Editing a nanobody against an HxlR-type helix-turn-helix protein

Our target was an HTH hxlR-type domain-containing protein: MSGAVVSLKNRMPGARREIDLAGLDFGNCPVRDMMQQIGGKWSTLLLEVLADRPYRFGELRRMIPDISQRMLTQTLRDLQRDGYIDREVFPTKPPSVEYSMTELGRSLYQPLSQLLNWAEANHDAVRAARSHFDSTDK

Our starting nanobody, numbered sequentially along its chain, was: EVQLVESGGGLVQPGGSLTLSCAASGSTFRIFFSAWYRQAPGKKRELVAGIYSYGITTYADSVKGRFTISRDNAKNSVYLQMNSLRAEDTAVYYCAVGYVTMPGDPHWGQGTLVTVSS

The two are predicted to dock like this:
Amino acid sequence: MSGAVVSLKNRMPGARREIDLAGLDFGNCPVRDMMQQIGGKWSTLLLEVLADRPYRFGELRRMIPDISQRMLTQTLRDLQRDGYIDREVFPTKPPSVEYSMTELGRSLYQPLSQLLNWAEANHDAVRAARSHFDSTDK
Amino acid sequence: EVQLVESGGGLVQPGGSLTLSCAASGSTFRIFFSAWYRQAPGKKRELVAGIYSYGITTYADSVKGRFTISRDNAKNSVYLQMNSLRAEDTAVYYCAVGYVTMPGDPHWGQGTLVTVSS
Repeated sequence: MSGAVVSLKNRMPGARREIDLAGLDFGNCPVRDMMQQIGGKWSTLLLEVLADRPYRFGELRRMIPDISQRMLTQTLRDLQRDGYIDREVFPTKPPSVEYSMTELGRSLYQPLSQLLNWAEANHDAVRAARSHFDSTDK
Repeated sequence: EVQLVESGGGLVQPGGSLTLSCAASGSTFRIFFSAWYRQAPGKKRELVAGIYSYGITTYADSVKGRFTISRDNAKNSVYLQMNSLRAEDTAVYYCAVGYVTMPGDPHWGQGTLVTVSS
């Protein structure tokens, strides 16, 4: 049974029941789940690369030179587990494995890339605001 | 077809600073990854710092807190600010650039020598 509980007052005017927060299971929150899965350093970069075309494991390693083999394997597995990418084995000599973005993955990457672009473009403004606050806050 | 021009190397005293620059020309493709590598005599080439899409950076442990990588997309350039330089930072520094649409080997510059010596 899902333990996630959200007050219905936050969703609809006139909601009649407040859900018991004592039993709340934040592990079932869709936003938190998604942010945890794609919040890793390498997940967004791998999605960007795979949005272009399918790639083999070795190609992905070369495009992200400082990712370890263990981290690349784990990140690809996590993305596949959530349905954002597919892994396909081809009967070549030697056998080749390709990773590709799914339609679900592309639908996630589109809004995600916009958020990341905003963050990059506004990084200095956010840090300036933080510095101003810190210098005037007691 | 892609050309990388590094500059900013030279001789500097320990504790000093240098800024390396790398300007890319000859391609209109979007840069996914820019990096500085270095190679000291008798050693393997190693990644020093990298900057990916969205400003995601990475650093070798030996340079964290001392070196800063940045880029200027309008000038198609990447920079390495090197502070608190040490003798072990002496090496030839190479710029490398990778493009999403060209997933093979990165493009390399010719290298610029950095010597840290009293």

Every structure and outcome here reflected a model's prediction of the interface, and none was measured in a lab.

1. We began with four binder edits: F32M, Y54I, V100F and T101H. In CDR1, F32 lay against the target's L45, E48, V49 and I64. In CDR2, Y54 touched target E48, L116 and N117 and hydrogen-bonded to Y109. In CDR3, V100 rested on target D52, which T101 only grazed. The edited binder was predicted to be a hit comparable to the start, which remained our reference, the best design so far. The pose shifted, with M32 meeting target V49 and M63, I54 meeting W42 and L45, and F100 covering L45, E48 and V49. The new phenylalanine may have stood in for the one removed.

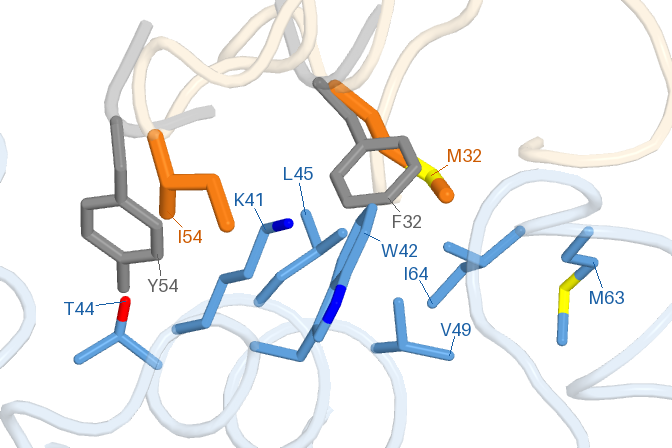
Y54I and F32M near target W42, L45, V49 and M63, with the old binder laid onto the new pose (old side chains gray, new ones orange, target residues blue). The close-ups each come from a single predicted structure, whose polar contacts are dashed; the text follows the consensus of the predictions, so the two can differ.

2. The next round combined R30K, F32Y, Y54G and G55L. Binder R30 had a salt bridge to target E48, F32 and Y54 also touched that glutamate, and the G55 backbone hydrogen-bonded to target E120. These edits gave a predicted affinity that was conserved, and the reference stayed. K30 kept the salt bridge, Y32 hydrogen-bonded to the backbone of target M63, G54 took over the backbone bond to E120, and L55 leaned on E120 and H123. Binder F33 and Y52 lost their packing against target P65, so gains and losses perhaps cancelled.

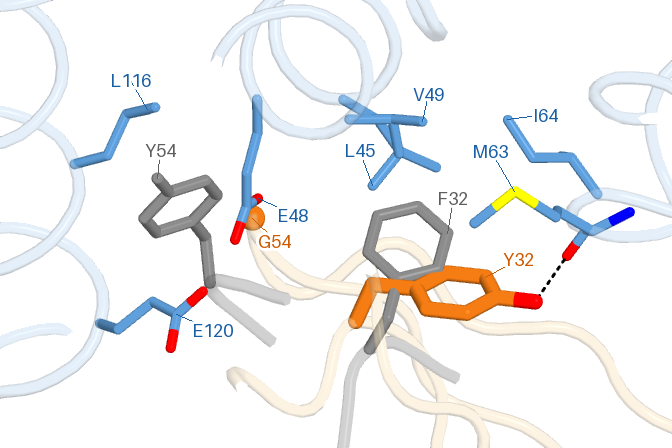
F32Y and Y54G beside target L45, E48, M63 and E120.

3. Then came G104P in CDR3, where the glycine had only brushed target R62. The model suggested that this left affinity higher than before, and the variant became the reference. The proline ring settled against target E59, R62 and M63, and binder D105 gained a salt bridge to R62, although some CDR2 contacts were lost. Proline adds nonpolar surface and restricts the backbone, so it probably helped hold the loop against this helix.

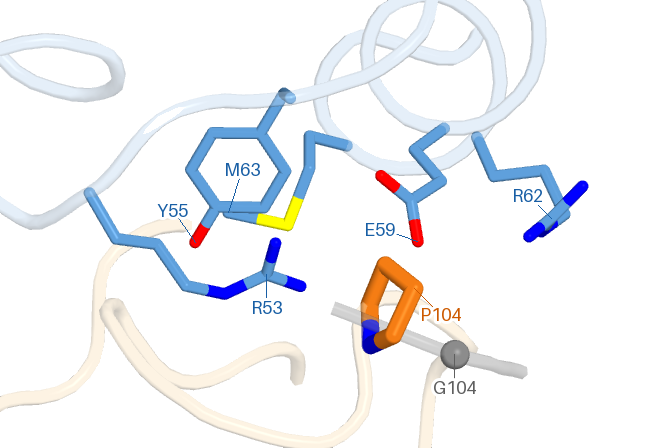
G104P beside target E59, R62 and M63.

4. F33V shortened a CDR1 side chain that had rested on target P65. Relative to the reference, it greatly weakened the predicted association and was dropped. The binder adopted a different pose, with V33 against target L24 and F26. Aromatic rings pack well on proline, and valine was perhaps too short to support the original arrangement.

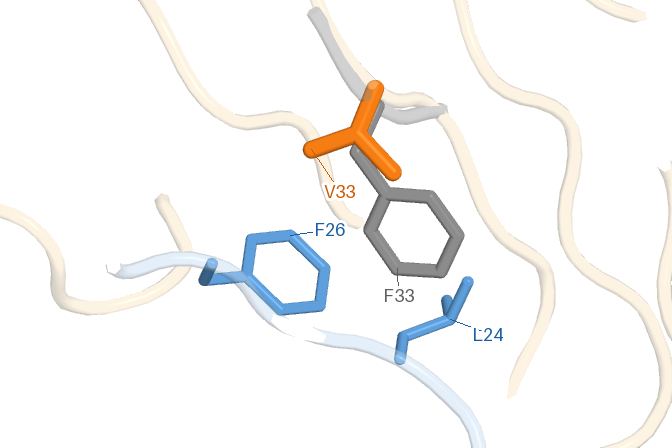
F33V with target L24 and F26, the old binder laid onto the new pose.

5. R30Y replaced the binder arginine that paired with target E48. On this prediction, the edit would make binding weaker, so the arginine stayed. The tyrosine scarcely reached E48, and binder G55 lost its backbone bond to target E120. Giving up a charge pair with nothing in return was the likely cost.

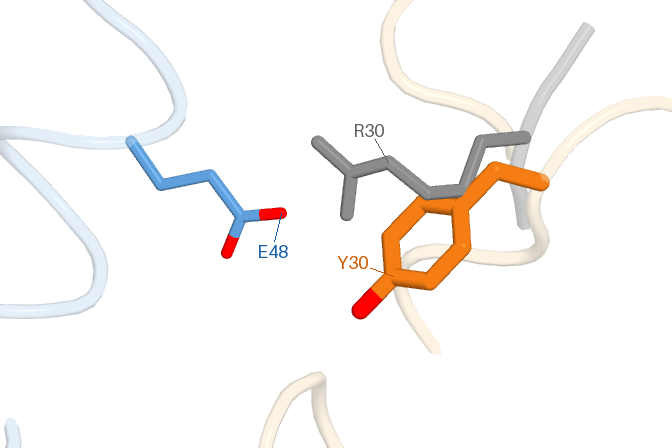
R30Y beside target E48.

6. M102Q changed a CDR3 methionine that had only slight contact with target R53. Our calculations indicated that it was neutral toward complex formation, and it was not kept. The glutamine lay against R53, and binder Y54 regained contact with target E48, but these additions apparently counted for little.

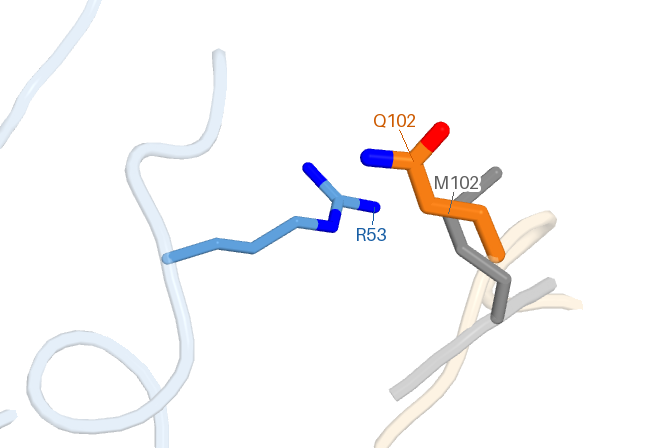
M102Q beside target R53.

7. I56L altered a CDR2 residue that sat against target K41 and L45. The binder with I56L was predicted to be a far weaker hit than the reference and was set aside. The model could no longer place it reliably on the target. Leucine matches isoleucine in size but branches farther from the backbone, which suggested that shape mattered against this helix.

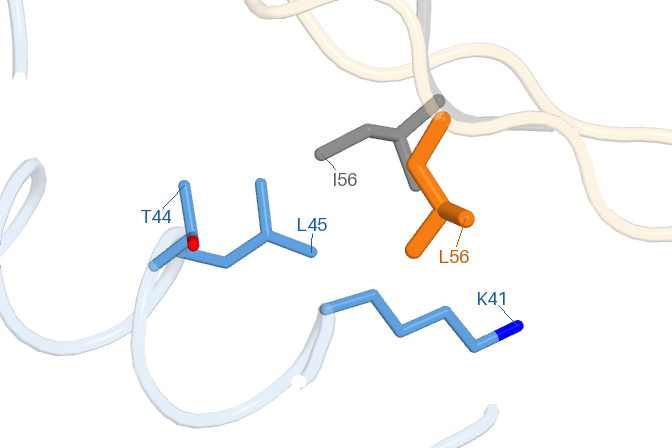
I56L laid onto the earlier pose, with target K41, T44 and L45.

8. This round brought F33L, Y54R, V100L and T101G. Binder F33 had touched target P65, and Y54 had met Y109, L116 and N117. V100 and T101 both lay on target D52, with the T101 backbone bonded to target Y55. Together, the edits gave a computed affinity that was severely compromised, and the reference held. No dependable pose emerged. Loss of the F33 ring was a suspect, given round 4, but the blame could not be assigned to any one edit.

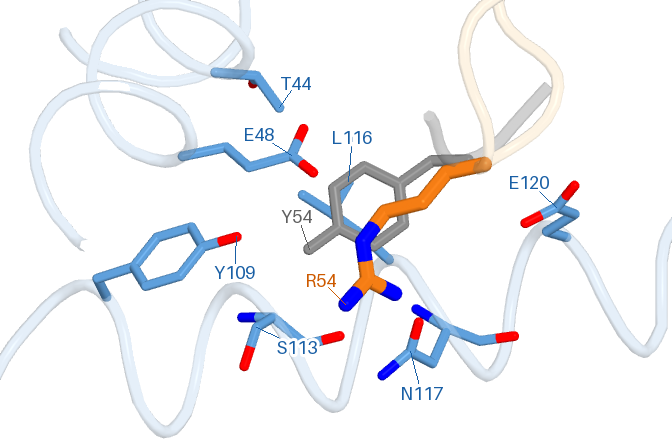
Y54R laid onto the earlier pose, with target E48, Y109, L116 and N117.

9. V100H put histidine where the binder's valine had rested on target D52. The model suggested that this left affinity much lower than before, so the valine stayed. The variant's placement was uncertain. A polar ring may have been poorly suited to a spot near the target's nonpolar V49 and M63. Size alone seemed a less likely cause, since phenylalanine had been tolerated among the edits of round 1.

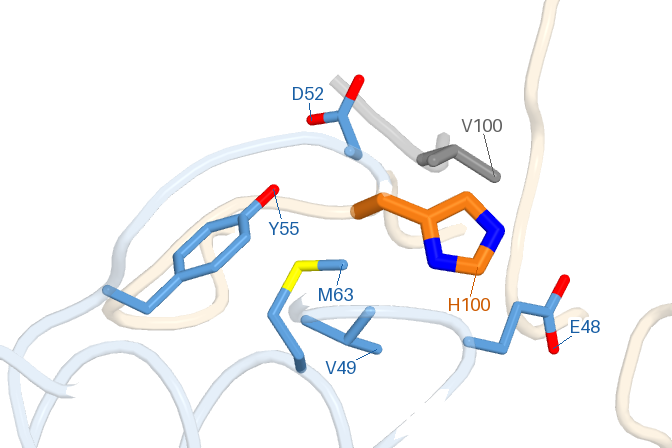
V100H laid onto the earlier pose, with target E48, V49, D52 and M63.

10. Next door, Y99M replaced a binder tyrosine that only skimmed target M63. Relative to the reference, it sharply weakened the modelled association and was discarded. There was no trustworthy pose, and so slight a contact did not explain the loss. The tyrosine may have supported the shape of CDR3 itself.

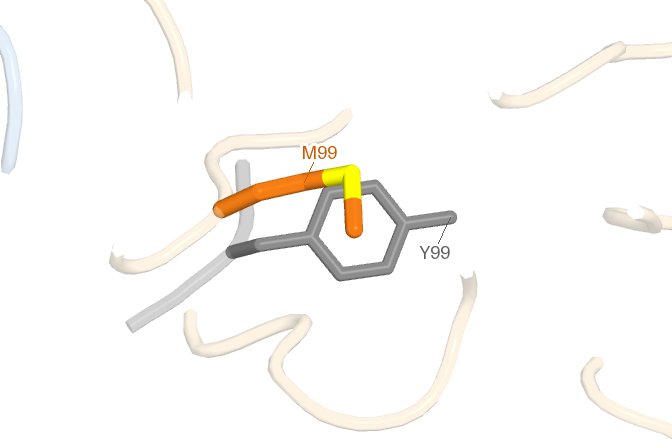
Y99M laid onto the earlier pose, with no target residue close enough to draw.

11. Y52L changed a CDR2 tyrosine that lay across target L45, I64, P65 and D66 and hydrogen-bonded to D66. On this prediction, the edit would make binding far weaker, and it was not carried forward. The model found no convincing arrangement for the complex. Leucine offers neither a broad ring nor a hydroxyl, and this partly nonpolar, partly acidic patch plausibly called for both.

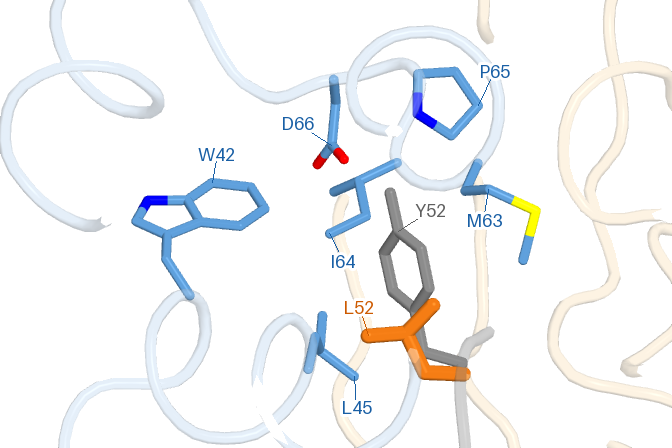
Y52L laid onto the earlier pose, with target L45, I64, P65 and D66.

12. R30H, V100L, T101G and D105G came together. Binder R30 and D105 had formed salt bridges with target E48 and R62, respectively, while V100 and T101 had touched target D52. Our calculations indicated that the set favored complex formation, and it joined G104P in a new reference. L100 reached target E48 and V49 as well as D52, and the G101 backbone hydrogen-bonded to D52. H30 had no stable contact, and G105 only grazed R62. A closer CDR3 fit may have outweighed the lost salt bridges, though no edit was isolated, and V100L and T101G had fared very differently in the company they kept in round 8.

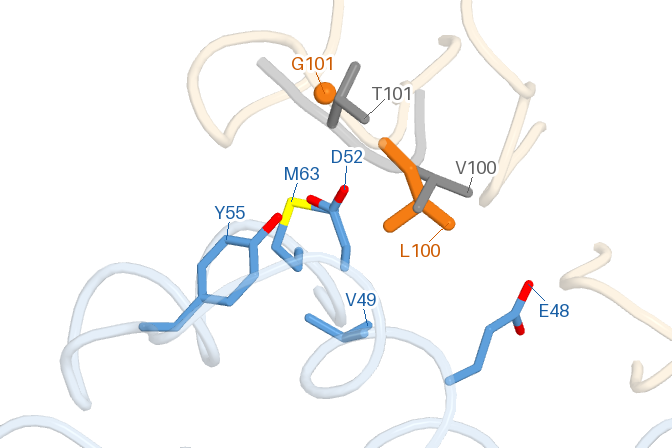
V100L and T101G beside target E48, V49, D52 and Y55.

13. We then had F32H, S53T, L100I and G101R. Binder F32 had nestled among target L45, E48, V49, M63 and I64, and S53 had hydrogen-bonded to E48. L100 and G101 held the contacts just described. The binder with these edits was predicted to be a much weaker hit than the reference, which stood. It could not be positioned with any certainty. A polar histidine in a largely nonpolar patch, or loss of glycine's flexibility, could have contributed, but the effects were not separable.

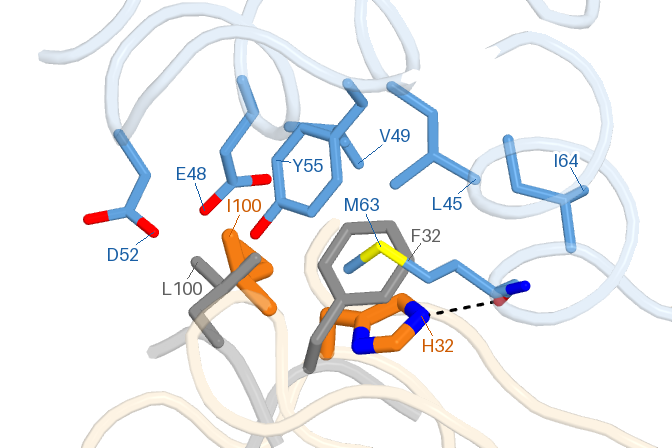
L100I and F32H with target L45, E48, V49, D52 and M63.

14. G98I added a side chain at a CDR3 position that had made no consistent contact with the target. Introduced into the binder, it gave a predicted affinity that was improved, and this variant became the reference. The isoleucine packed against target M63 and P65. It probably covered nonpolar surface that glycine could not reach, extending the patch held by binder F32 and F33.

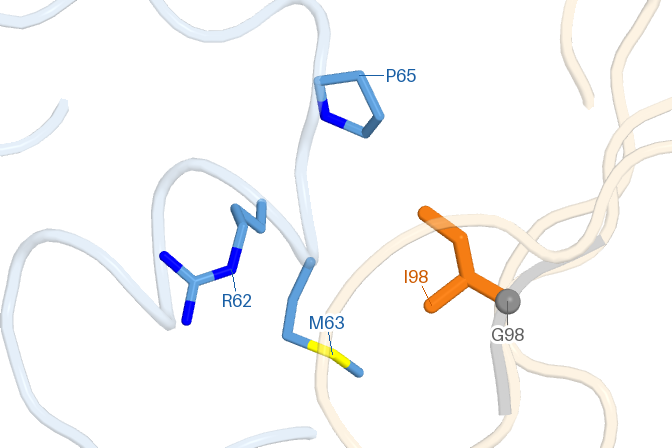
G98I beside target R62, M63 and P65.

15. Y54K replaced the binder tyrosine that touched target E48, L116 and N117 and hydrogen-bonded to Y109. The model suggested that this left affinity about where it was, so the tyrosine remained. The lysine lay along E48 and L116 and hydrogen-bonded to N117, while binder Y52 lost contact with target P65. A long chain with a polar tip seemed able to do much of the ring's work.

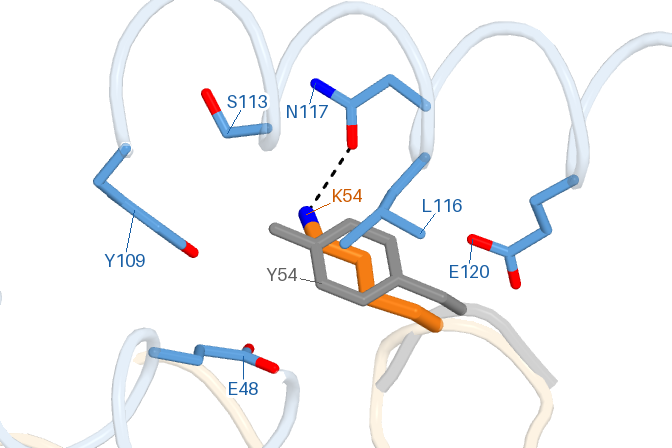
Y54K beside target E48, Y109, L116 and N117.

16. Another round combined F32Y, Y52R, T58S and P104D. Binder F32 had occupied the patch around target L45 and V49, Y52 and T58 had both hydrogen-bonded to target D66, and P104 had rested on target Y55, E59 and M63. Relative to the reference, these edits greatly weakened the predicted association and were left behind. No reliable pose was found. Removing Y52 had already been costly in round 11, and an aspartate near target E59 might have been repelled, but neither explanation was tested separately here.

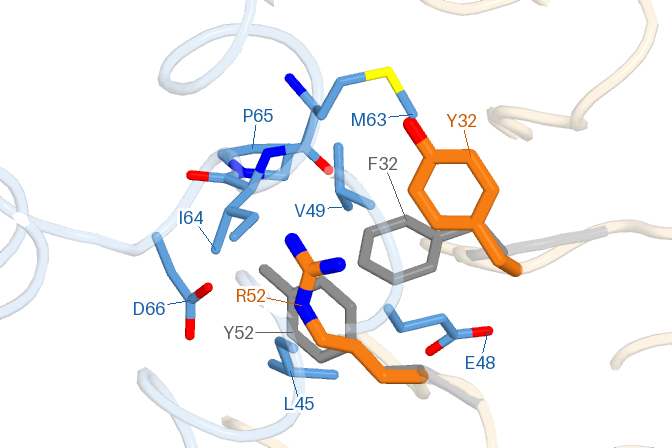
Y52R and F32Y laid onto the earlier pose, with target L45, V49, I64, P65 and D66.

17. G55R replaced a CDR2 glycine that had hardly touched target E120. On this prediction, the edit would make binding essentially no different, and the reference was unchanged. The arginine stretched along target E120 and H123 and formed a salt bridge with D124. The cost of ordering and desolvating a flexible, charged side chain may have offset those contacts.

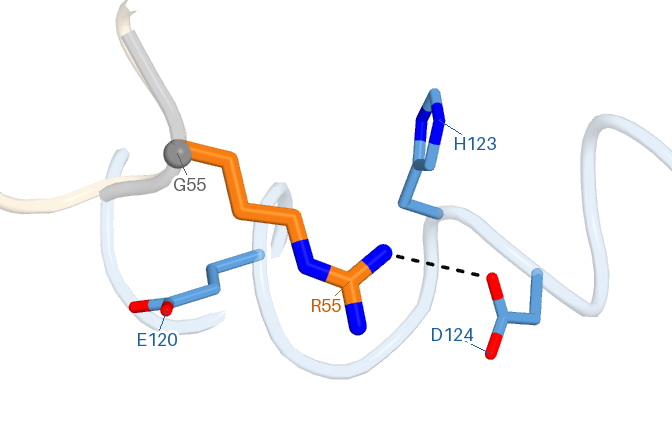
G55R beside target E120, H123 and D124.

The best design overall was the reference from round 14. It carried R30H, G98I, V100L, T101G, G104P and D105G, and it was predicted to bind far better than the start, with a confidently modelled interface.

Its sequence was: EVQLVESGGGLVQPGGSLTLSCAASGSTFHIFFSAWYRQAPGKKRELVAGIYSYGITTYADSVKGRFTISRDNAKNSVYLQMNSLRAEDTAVYYCAVIYLGMPPGPHWGQGTLVTVSS

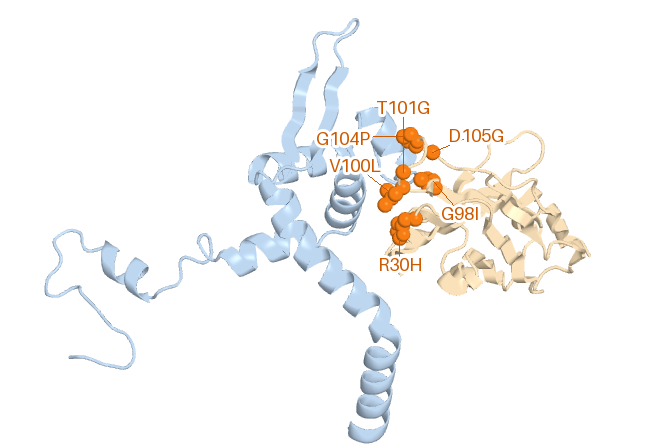
The whole final complex, with the target in pale blue, the binder in pale orange and the side chains that differ from the start as orange spheres.

So what did this target want from a binder? The predictions favored nonpolar cover over its L45, V49, M63, I64 and P65. That came from aromatic rings at binder positions 32, 33 and 52, isoleucines at 56 and 98, leucine at 100 and proline at 104. Around this core, they favored polar partners for the target's acidic residues. In the final model, binder Y52 and T58 hydrogen-bonded to target D66, H30 and S53 to target E48, and the G101 backbone to target D52, while the binder's framework R71 paired with target E120.

Binder positions 54, 55 and 102 were more forgiving, and new contacts there brought no clear predicted gain. The predictions argued against trading the rings at binder positions 33, 52 and 99 for the aliphatic side chains tried, and against tyrosine at 30, histidine at 100 and even leucine in place of isoleucine at 56.